A nanobody against Ureaplasma UU142, substitution by substitution

The starting design is a nanobody that sits against a mostly helical patch of its target, the Ureaplasma UPF0122 protein UU142, using all three CDR loops and part of its framework. Every structure and binding effect described here is computed, and none is measured.

Target sequence: MLNKNKRWYLIALYDIYQGLLTTKQCEYFNLHYFKDLSFSEIAELKEISKSAISDCLNKVCDQLLKYEQALLIYEKNKKRNDLYTLINDSELVKKLKDI

Starting nanobody: EVQLLESGGGEVQPGGSLRLSCAASGFKFPPLYMSWYRQAPGKQREWVSTILRHGSTLYAESVKGRFTISRDNAKNTLYLQMSSLRAEDTAVYYCAAFIMSDDDDDDDDDGYKTYWGQGTLVTVKP

The two are predicted to dock like this:
């Protein structure tokens, strides 16, 4: 069963929806998920508390999940990609992925 | 089998340029994201840049404006264009990819793993 709060899933949603997040939210996400900084390391870097970082990242993750619940872009892309495996015309598949 | 093969490293003068390549095979390209990291002797490995599946690019502050990450999906290749090189850029540069593993192991991230290349050395000499 897919855990919707797993790191890979949150990164997949971030790829889709990051334009709807604030610059600060994206910065904290990038530091934790791509730079691999712990909450303690981010707290030291930004000179704020660990609880403030935790609260911010929890809000970001909740927002990403809420956007997907409303817009379903990830789930619909997944369904389309599954259907593409049934198509033997690779140029048609490339065109379909561009729309 | 997942393979990541870096190339393009070498010696360069300060202010010079290099382009690193990472040829990828054994998985569907592009993956969820790919990154460049670097490690200077006696230092911890340091994140440099990331490109996400849909093309968004992210950079460490130390390289912003000087390095450009890109990829060629037709060639399954990740690039790092480095310019205005400085002595502190001297390091082994590693390609990394975050991919679903088909292995039946005890990966805590639901089968997703980070795979690493062997590294390519960049030396900036006066």
């Amino acid at each position: 069963m897919l855990n919707k709060n797993k790191r890979w899933y949150l990164i997949a949603l971030y790829d889709i929806y990051q334009g709807l997040l604030t610059t600060k939210q994206c910065e904290y996400f990038n530091l934790h998920y791509f730079k691999d900084l712990s909450f303690s390391e981010i707290a030291e870097l930004k000179e704020i508390s660990k609880s403030a970082i935790s609260d911010c990242l929890n809000k970001v993750c909740d927002q990403l999940l809420k956007y997907e619940q409303a817009l379903l872009i990830y789930e619909k892309n997944k369904k389309r990609n599954d259907l593409y495996t049934l198509i033997n015309d690779s140029e048609l598949v490339k065109k379909l992925k561009d729309i | 089998e997942v393979q990541l093969l870096e190339s393009g490293g070498g010696e360069v003068q300060p202010g010079g340029s290099l382009r690193l390549s990472c040829a990828a095979s054994g998985f569907k390209f592009p993956p969820l994201y790919m990154s460049w990291y670097r490690q200077a002797p006696g230092k911890q490995r340091e994140w440099v840049s990331t490109i996400l599946r849909h093309g968004s690019t992210l950079y460490a502050e130390s390289v912003k404006g000087r390095f450009t990450i890109s990829r060629d999906n037709a060639k399954n290749t990740l690039y790092l264009q480095m310019s205005s090189l400085r002595a502190e850029d001297t390091a082994v540069y590693y390609c990394a990819a975050f991919i679903m593993s088909d292995d039946d192991d005890d990966d805590d991230d639901d089968g997703y793993k980070t795979y690493w290349g062997q590294g390519t050395l960049v030396t900036v000499k006066p």

Numbering is sequential along each chain and follows no antibody scheme. The binder's Tyr33, Trp47, Thr50, Leu52 and Leu58 gather around target Phe34, while its Leu32, Phe98 and Tyr112 meet target Trp8. In CDR2, His54 hydrogen-bonds to target Asp15 and Ser56 to target Gln18. Each step makes substitutions in the incumbent, the best binder so far.

Step 1. Would you expect Leu32 to Val, Thr50 to Ile, Leu52 to Arg and Tyr112 to Phe to help this binder engage the target?

Prediction: No, they should hinder engagement. In the incumbent, Leu32 rests on target Trp8, Ile11 and Ala12, and Leu52 on target Tyr14, Asp15 and Phe34. Shortening one leucine and replacing the other with a long, charged side chain may spoil that fit, but the variant cannot be placed reliably enough to tell.

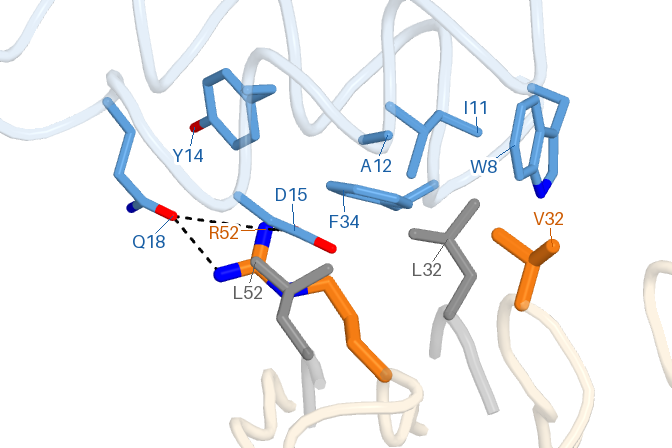
Binder Leu52 to Arg and Leu32 to Val, with old side chains gray, new ones orange, and target residues including Trp8, Asp15 and Phe34 blue. Only one of the repeated predictions is pictured each time, with dashes for its possible hydrogen bonds; the text follows the consensus of the predictions, so the two can differ.

Step 2. True or false: Leu58 to Tyr with Tyr112 to Leu would cost the binder some of its binding.

Prediction: True, much of it is lost. Binder Leu58 lies against target Asn30 and Phe34, and binder Tyr112 against target Trp8. With no dependable model of the new complex, crowding at 58 and the missing ring at 112 are both possible causes.

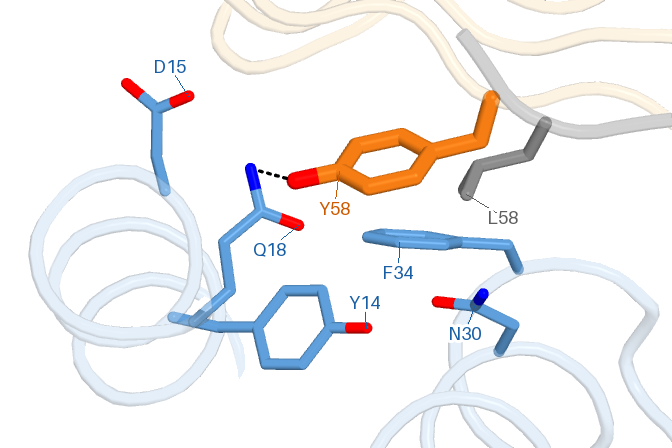
Binder Leu58 to Tyr beside target Asn30 and Phe34.

Step 3. What is the expected affinity change for Tyr33 to Phe with Asp110 to Gly?

Prediction: A large decrease. Binder Tyr33 touches target Ile11 and Phe34 and hydrogen-bonds to target Arg7, and phenylalanine lacks its hydroxyl. Glycine removes the side chain at 110, beside target Lys6, and may loosen CDR3. Either could matter, as the variant's placement is uncertain.

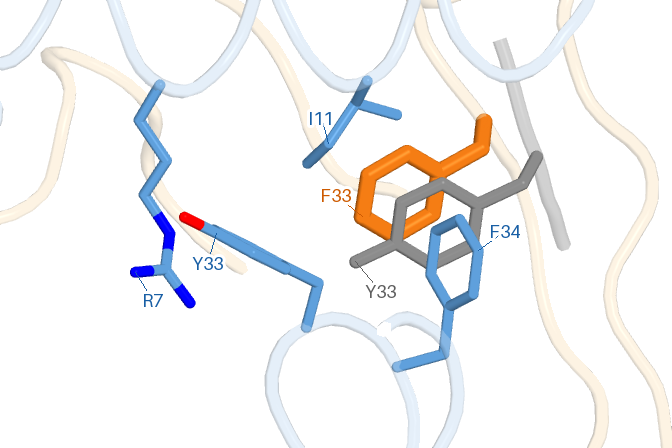
Binder Tyr33 to Phe beside target Arg7, Ile11 and Phe34.

Step 4. Do Leu32 to Gly, Leu52 to Phe, Ser56 to Asn and Phe98 to Val hurt or help binding?

Prediction: They hurt badly. Binder Leu32 and Phe98 both cover target Trp8, so shrinking them probably strips hydrophobic surface from its ring. No clear binding arrangement emerges, and the share of the CDR2 substitutions is unknown.

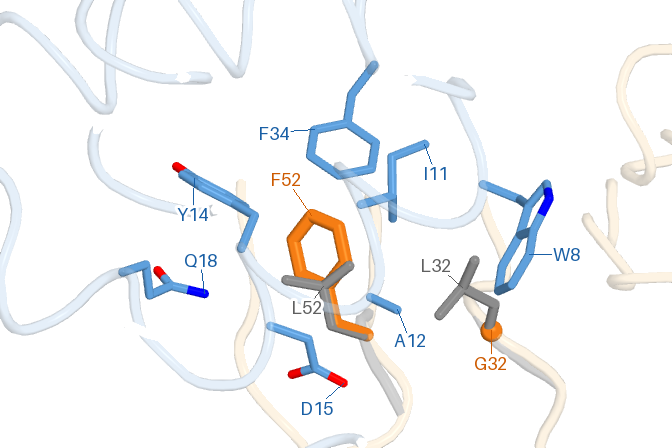
Binder Leu52 to Phe and Leu32 to Gly, overlaid on the incumbent's pose, near target Trp8 and Phe34.

Step 5. Would you expect Thr50 to Val, Leu52 to Gly, Leu58 to Ile and Tyr112 to Ser to improve engagement?

Prediction: No, they should hinder it severely. Valine and isoleucine are modest changes beside target Phe34, whereas glycine deletes a side chain there and serine removes a ring from beside target Trp8. Those truncations are the likelier culprits, though there is no trustworthy structure to confirm it.

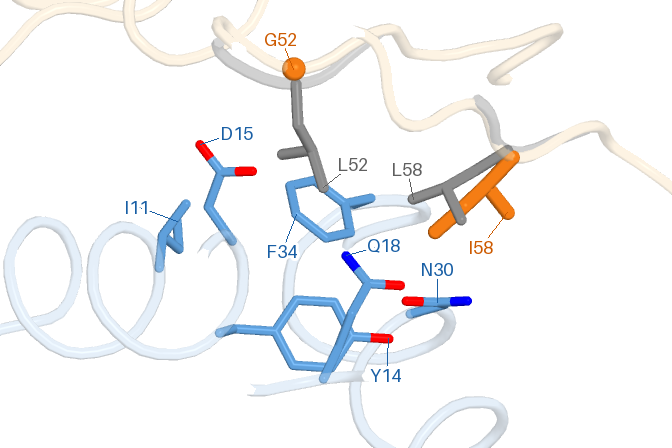
Binder Leu58 to Ile and Leu52 to Gly, overlaid on the incumbent's pose, near target Tyr14, Asn30 and Phe34.

Step 6. True or false: Thr50 to Trp, Leu52 to Asn, Ser56 to Glu and Tyr112 to Met would cost some binding.

Prediction: True, and the loss is large. The variant finds no convincing position. Tryptophan may be too bulky where binder Thr50 meets target Phe34, and glutamate, replacing the serine bonded to target Gln18, could bring negative charge near target Asp15.

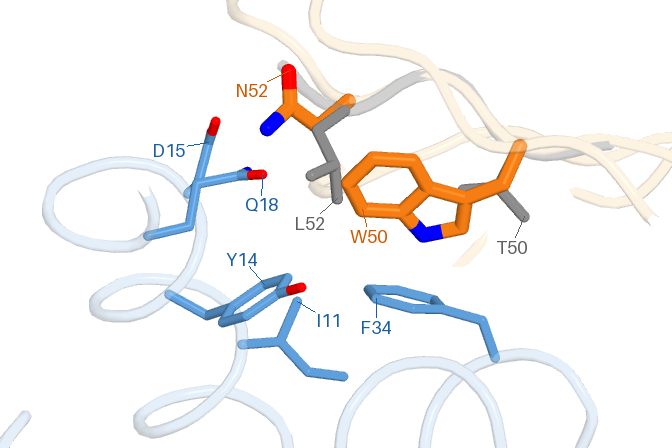
Binder Leu52 to Asn and Thr50 to Trp, overlaid on the incumbent's pose, near target Tyr14, Asp15 and Phe34.

Step 7. What is the expected affinity change for His54 to Gly?

Prediction: An increase, and this variant replaces the starting design as incumbent. Binder His54 leans on target Asp15 and hydrogen-bonds to it through both side chain and backbone. Glycine keeps only the backbone bond, so the contacts do not explain the gain. They do suggest that the histidine side chain is dispensable: a hydrogen bond need not repay the cost of taking its partners out of water.

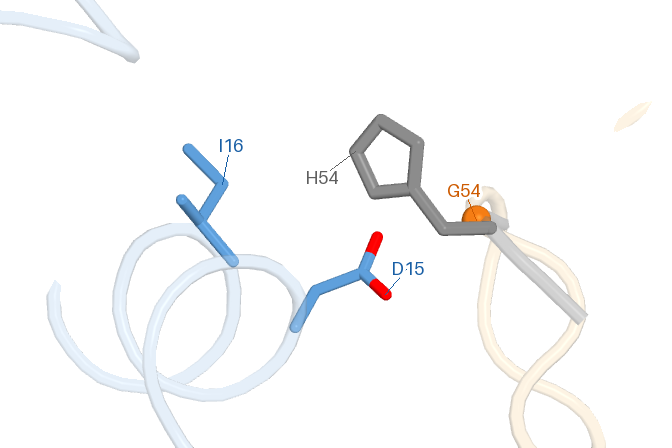
Binder His54 to Gly beside target Asp15 and Ile16.

Step 8. Does Thr50 to Leu with Tyr112 to Ser hurt or help binding?

Prediction: It hurts greatly. Binder Leu50 still meets target Phe34, but Ser112 has no lasting contact where tyrosine lay against target Trp8. The nanobody shifts, bringing its Met100 onto that tryptophan, while its Tyr33 and Asp109 lose hydrogen bonds to target Arg7 and its Tyr37 loses the bond to target Asp36. Local substitutions can thus disturb contacts across the interface.

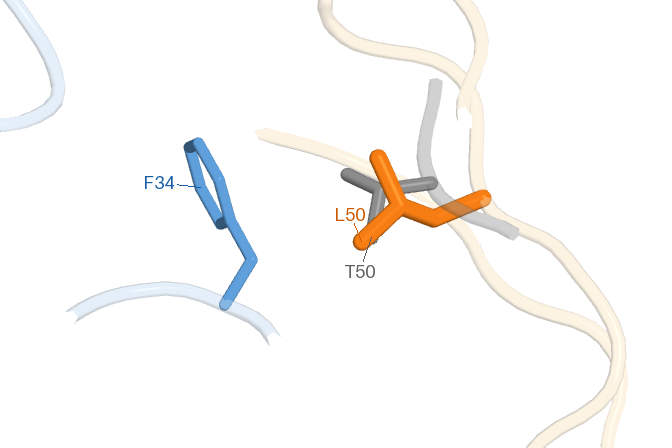
Binder Thr50 to Leu beside target Phe34.

Step 9. Would you expect Leu52 to Tyr, Leu58 to Phe, Phe98 to Leu and Asp108 to Ser to help engagement?

Prediction: No, it should suffer heavily. Aromatic rings may crowd the space around target Phe34 where the leucines fit, while the binder gives up a ring at target Trp8. Binder Asp108 bonds to target Lys6 through its backbone, as serine also could, but the new contacts cannot be established.

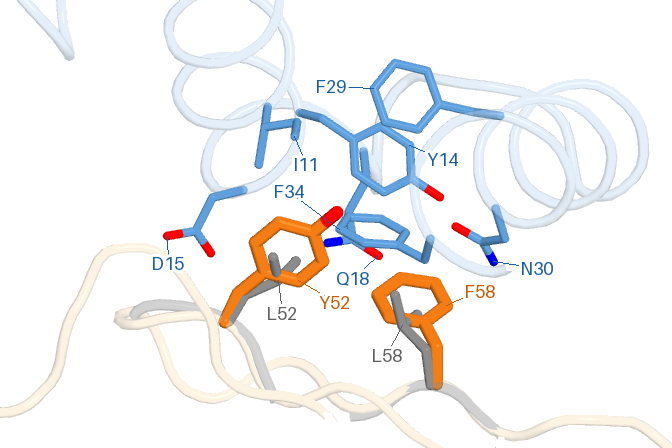
Binder Leu52 to Tyr and Leu58 to Phe, overlaid on the incumbent's pose, near target Tyr14, Asn30 and Phe34.

Step 10. True or false: Leu52 to Ser alone would cost some binding.

Prediction: True, a great deal is lost. This step isolates the leucine that spans target Tyr14, Asp15 and Phe34, and without it the nanobody has no well-defined placement. Small, polar serine presumably cannot fill the hydrophobic space beside those rings.

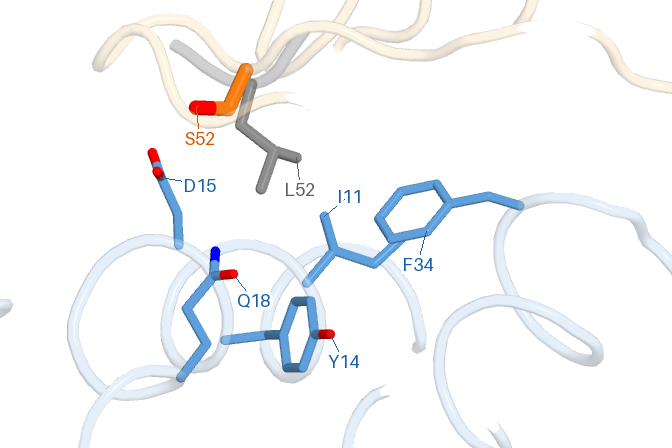
Binder Leu52 to Ser, overlaid on the incumbent's pose, near target Tyr14, Asp15 and Phe34.

Step 11. What affinity change is expected from Leu32 to Val, Tyr33 to Val, Asp108 to Trp and Asp110 to Tyr?

Prediction: A steep decrease. The valines shorten CDR1 side chains that reach target Ile11. In CDR3, bulky rings replace acidic residues beside positively charged target Lys6, including Asp110, which hydrogen-bonds to target Trp8 in the incumbent. Both packing and charge pairing may suffer, though the resulting geometry is unresolved.

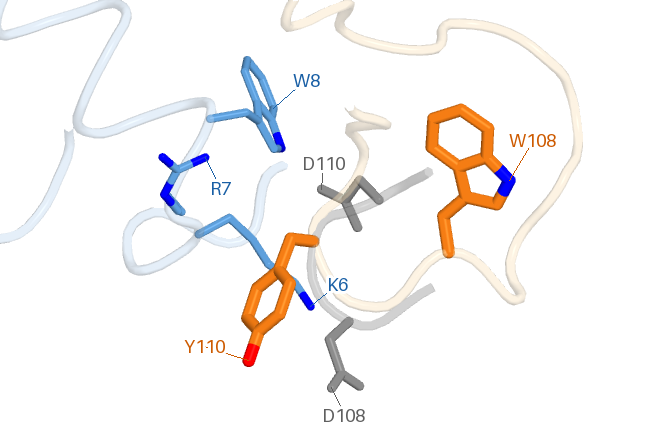
Binder Asp110 to Tyr and Asp108 to Trp, overlaid on the incumbent's pose, near target Lys6, Arg7 and Trp8.

Step 12. Do Leu52 to Arg, Leu58 to Lys, Asp109 to Val and Tyr112 to Val hurt or help binding?

Prediction: They hurt severely. Positive charges replace the leucines on target Phe34, where burying them would probably be costly. The binder also loses Asp109, which hydrogen-bonds to the backbone of target Arg7 and Trp8, and the ring of its Tyr112. No reliable complex is available to separate these effects.

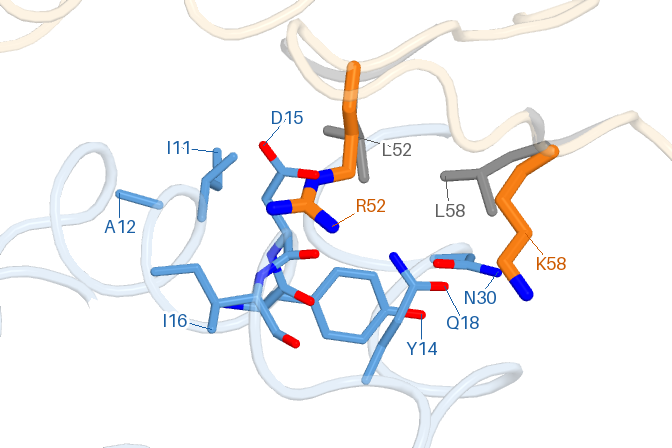
Binder Leu52 to Arg and Leu58 to Lys, overlaid on the incumbent's pose, near target Tyr14, Asp15 and Asn30.

Step 13. Would you expect Leu52 to Asn alone to help the binder engage?

Prediction: No, it should hinder engagement greatly. Asparagine is close to leucine in size, yet like serine it leaves the binder's position in doubt. The patch around target Tyr14 and Phe34 therefore seems to need nonpolar character as well as volume.

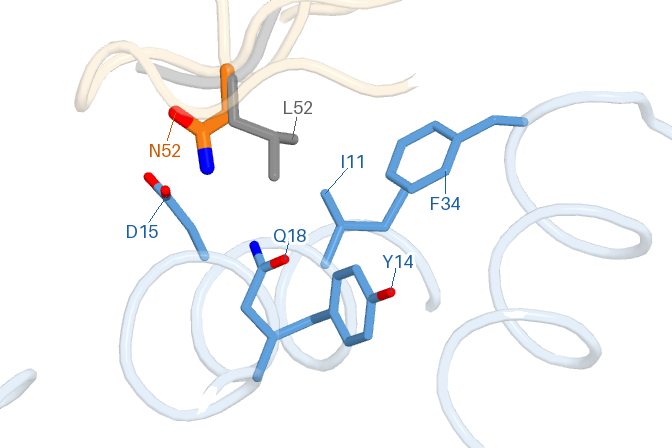
Binder Leu52 to Asn, overlaid on the incumbent's pose, near target Tyr14, Asp15 and Phe34.

Step 14. True or false: Asp110 to Leu would cost some binding.

Prediction: True, binding falls sharply. Binder Asp110 touches target Lys6 and Trp8 and hydrogen-bonds to the latter. Leucine retains only the packing against the tryptophan, and neighbouring binder Asp109 loses its bond to the backbone of target Arg7. The aspartate appears to position this stretch of CDR3 in a way that hydrophobic contact alone cannot.

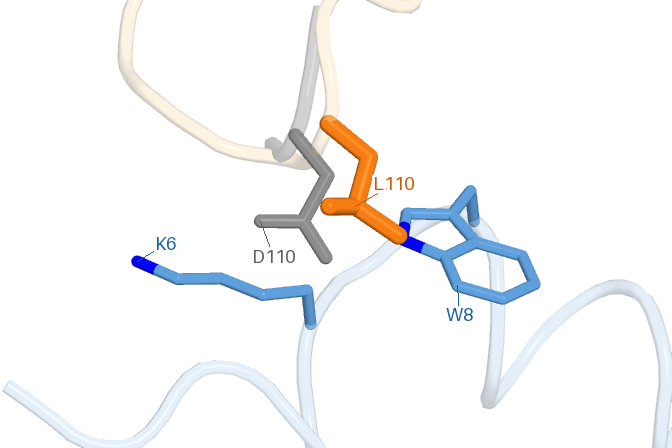
Binder Asp110 to Leu beside target Lys6 and Trp8.

Step 15. What is the expected affinity change for Arg53 to Leu with Leu58 to Ile?

Prediction: An increase, and both substitutions join Gly54 in the incumbent. Binder residue 53 only grazes target Asp15 before and after, and Ile58 meets target Asn30 and Phe34 just as leucine does. These contacts reveal neither the reason for the gain nor which substitution supplies it.

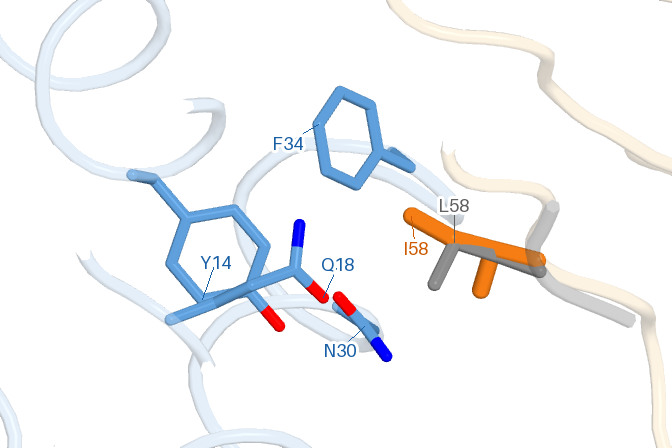
Binder Leu58 to Ile beside target Asn30 and Phe34.

Step 16. Do Gly54 to Tyr, Ser56 to Asn, Ile58 to Ala and Asp108 to Glu hurt or help binding?

Prediction: They help, and all pass into the incumbent. Binder Tyr54 keeps the backbone bond to target Asp15, lies against target Asp15 and Ile16, and hydrogen-bonds to target Asn77. Binder Asn56 trades serine's bond to target Gln18 for packing there, and bonds to both the side chain and backbone of target Asp15. The backbone of binder Leu53 now bonds to that aspartate too.

Meanwhile, binder Ala58 leaves target Phe34 and merely brushes target Asn30, and binder Glu108 preserves the backbone bond to target Lys6. The richer network around the target's Asp15 plausibly outweighs the lost packing, although no single substitution can be credited.

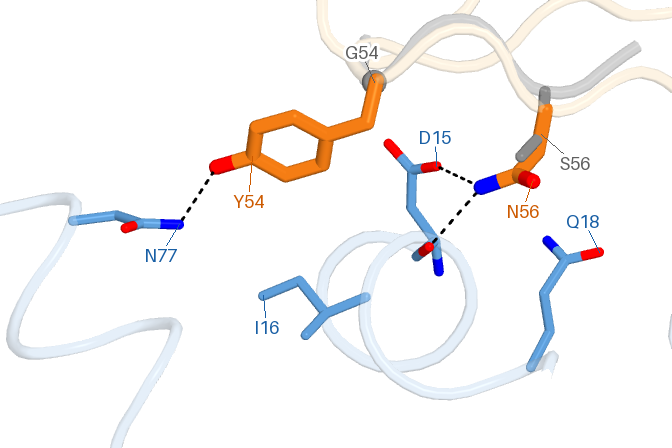
Binder Gly54 to Tyr and Ser56 to Asn beside target Asp15, Ile16, Gln18 and Asn77.

Step 17. Would you expect Asn56 to Asp, Asp107 to Met, Glu108 to Arg and Asp110 to Glu to help engagement?

Prediction: No, they should weaken it drastically. Aspartate at 56 replaces a hydrogen-bond donor with a negative charge facing target Asp15. The substitutions at 107 and 108, whose backbones bond to target Lys6, make CDR3 less acidic beside that lysine. Charge mismatch is a reasonable guess, since no credible docking emerges.

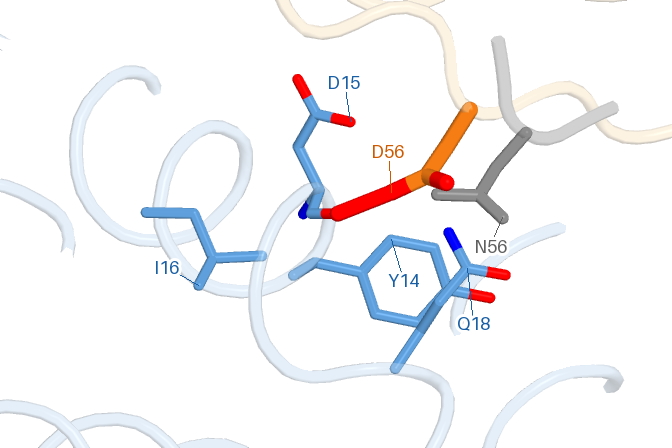
Binder Asn56 to Asp beside target Asp15 and Gln18.

Step 18. True or false: Phe98 to Leu would cost some binding.

Prediction: True, some binding is lost, and the incumbent stays. Leucine still touches target Trp8, but binder Asp110 loses its hydrogen bond to that residue. The phenylalanine ring may hold the tryptophan in an orientation that suits its other partners.

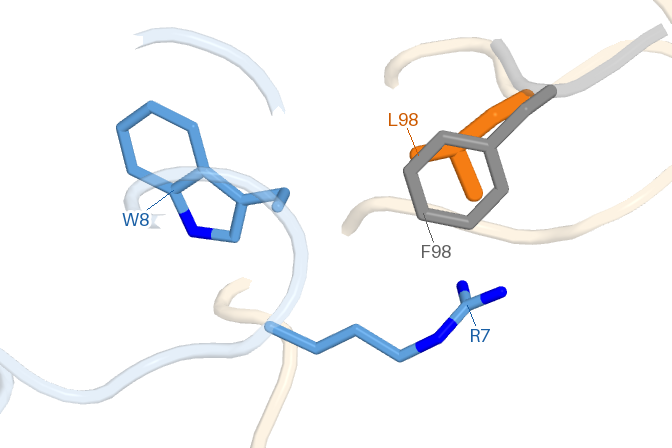
Binder Phe98 to Leu beside target Arg7 and Trp8.

The best design overall comes from step 16 and is predicted to bind far better than the start, with a confidently modelled interface. It differs from the start by Arg53 to Leu, His54 to Tyr, Ser56 to Asn, Leu58 to Ala and Asp108 to Glu.

Final nanobody: EVQLLESGGGEVQPGGSLRLSCAASGFKFPPLYMSWYRQAPGKQREWVSTILLYGNTAYAESVKGRFTISRDNAKNTLYLQMSSLRAEDTAVYYCAAFIMSDDDDDDEDDGYKTYWGQGTLVTVKP

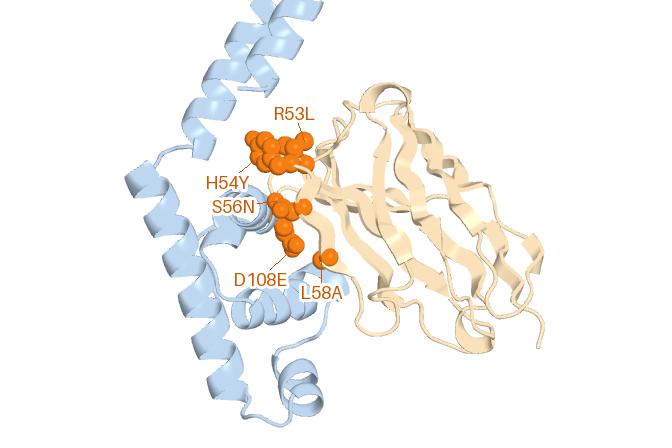
The whole final complex, with the target pale blue, the binder pale orange and side chains that differ from the start as orange spheres.

What does this target want from a binder? The predictions favor hydrophobic cover for its Phe34 and Trp8, with hydrogen bonds alongside. The clearest evidence, from single substitutions, supports nonpolar Leu52 against target Tyr14 and Phe34, aromatic Phe98 against target Trp8, and hydrogen-bonding Asp110 beside target Lys6 and Trp8. Binder Leu32, Tyr33, Thr50, Tyr112 and the acidic residues at 107 to 109 also look worth keeping, though they change only in combinations. Framework Tyr37 and Trp47 contact target Phe34 but go untested.

Around target Asp15, the predictions favor CDR2 backbone hydrogen bonds together with Tyr54 and Asn56, a setting in which binder position 58 can be as small as alanine. They argue against polar residues at 52 and leucine at 98 or 110 and, more tentatively, against extra bulk at 50, negative charge at 56 and losing the ring at 112.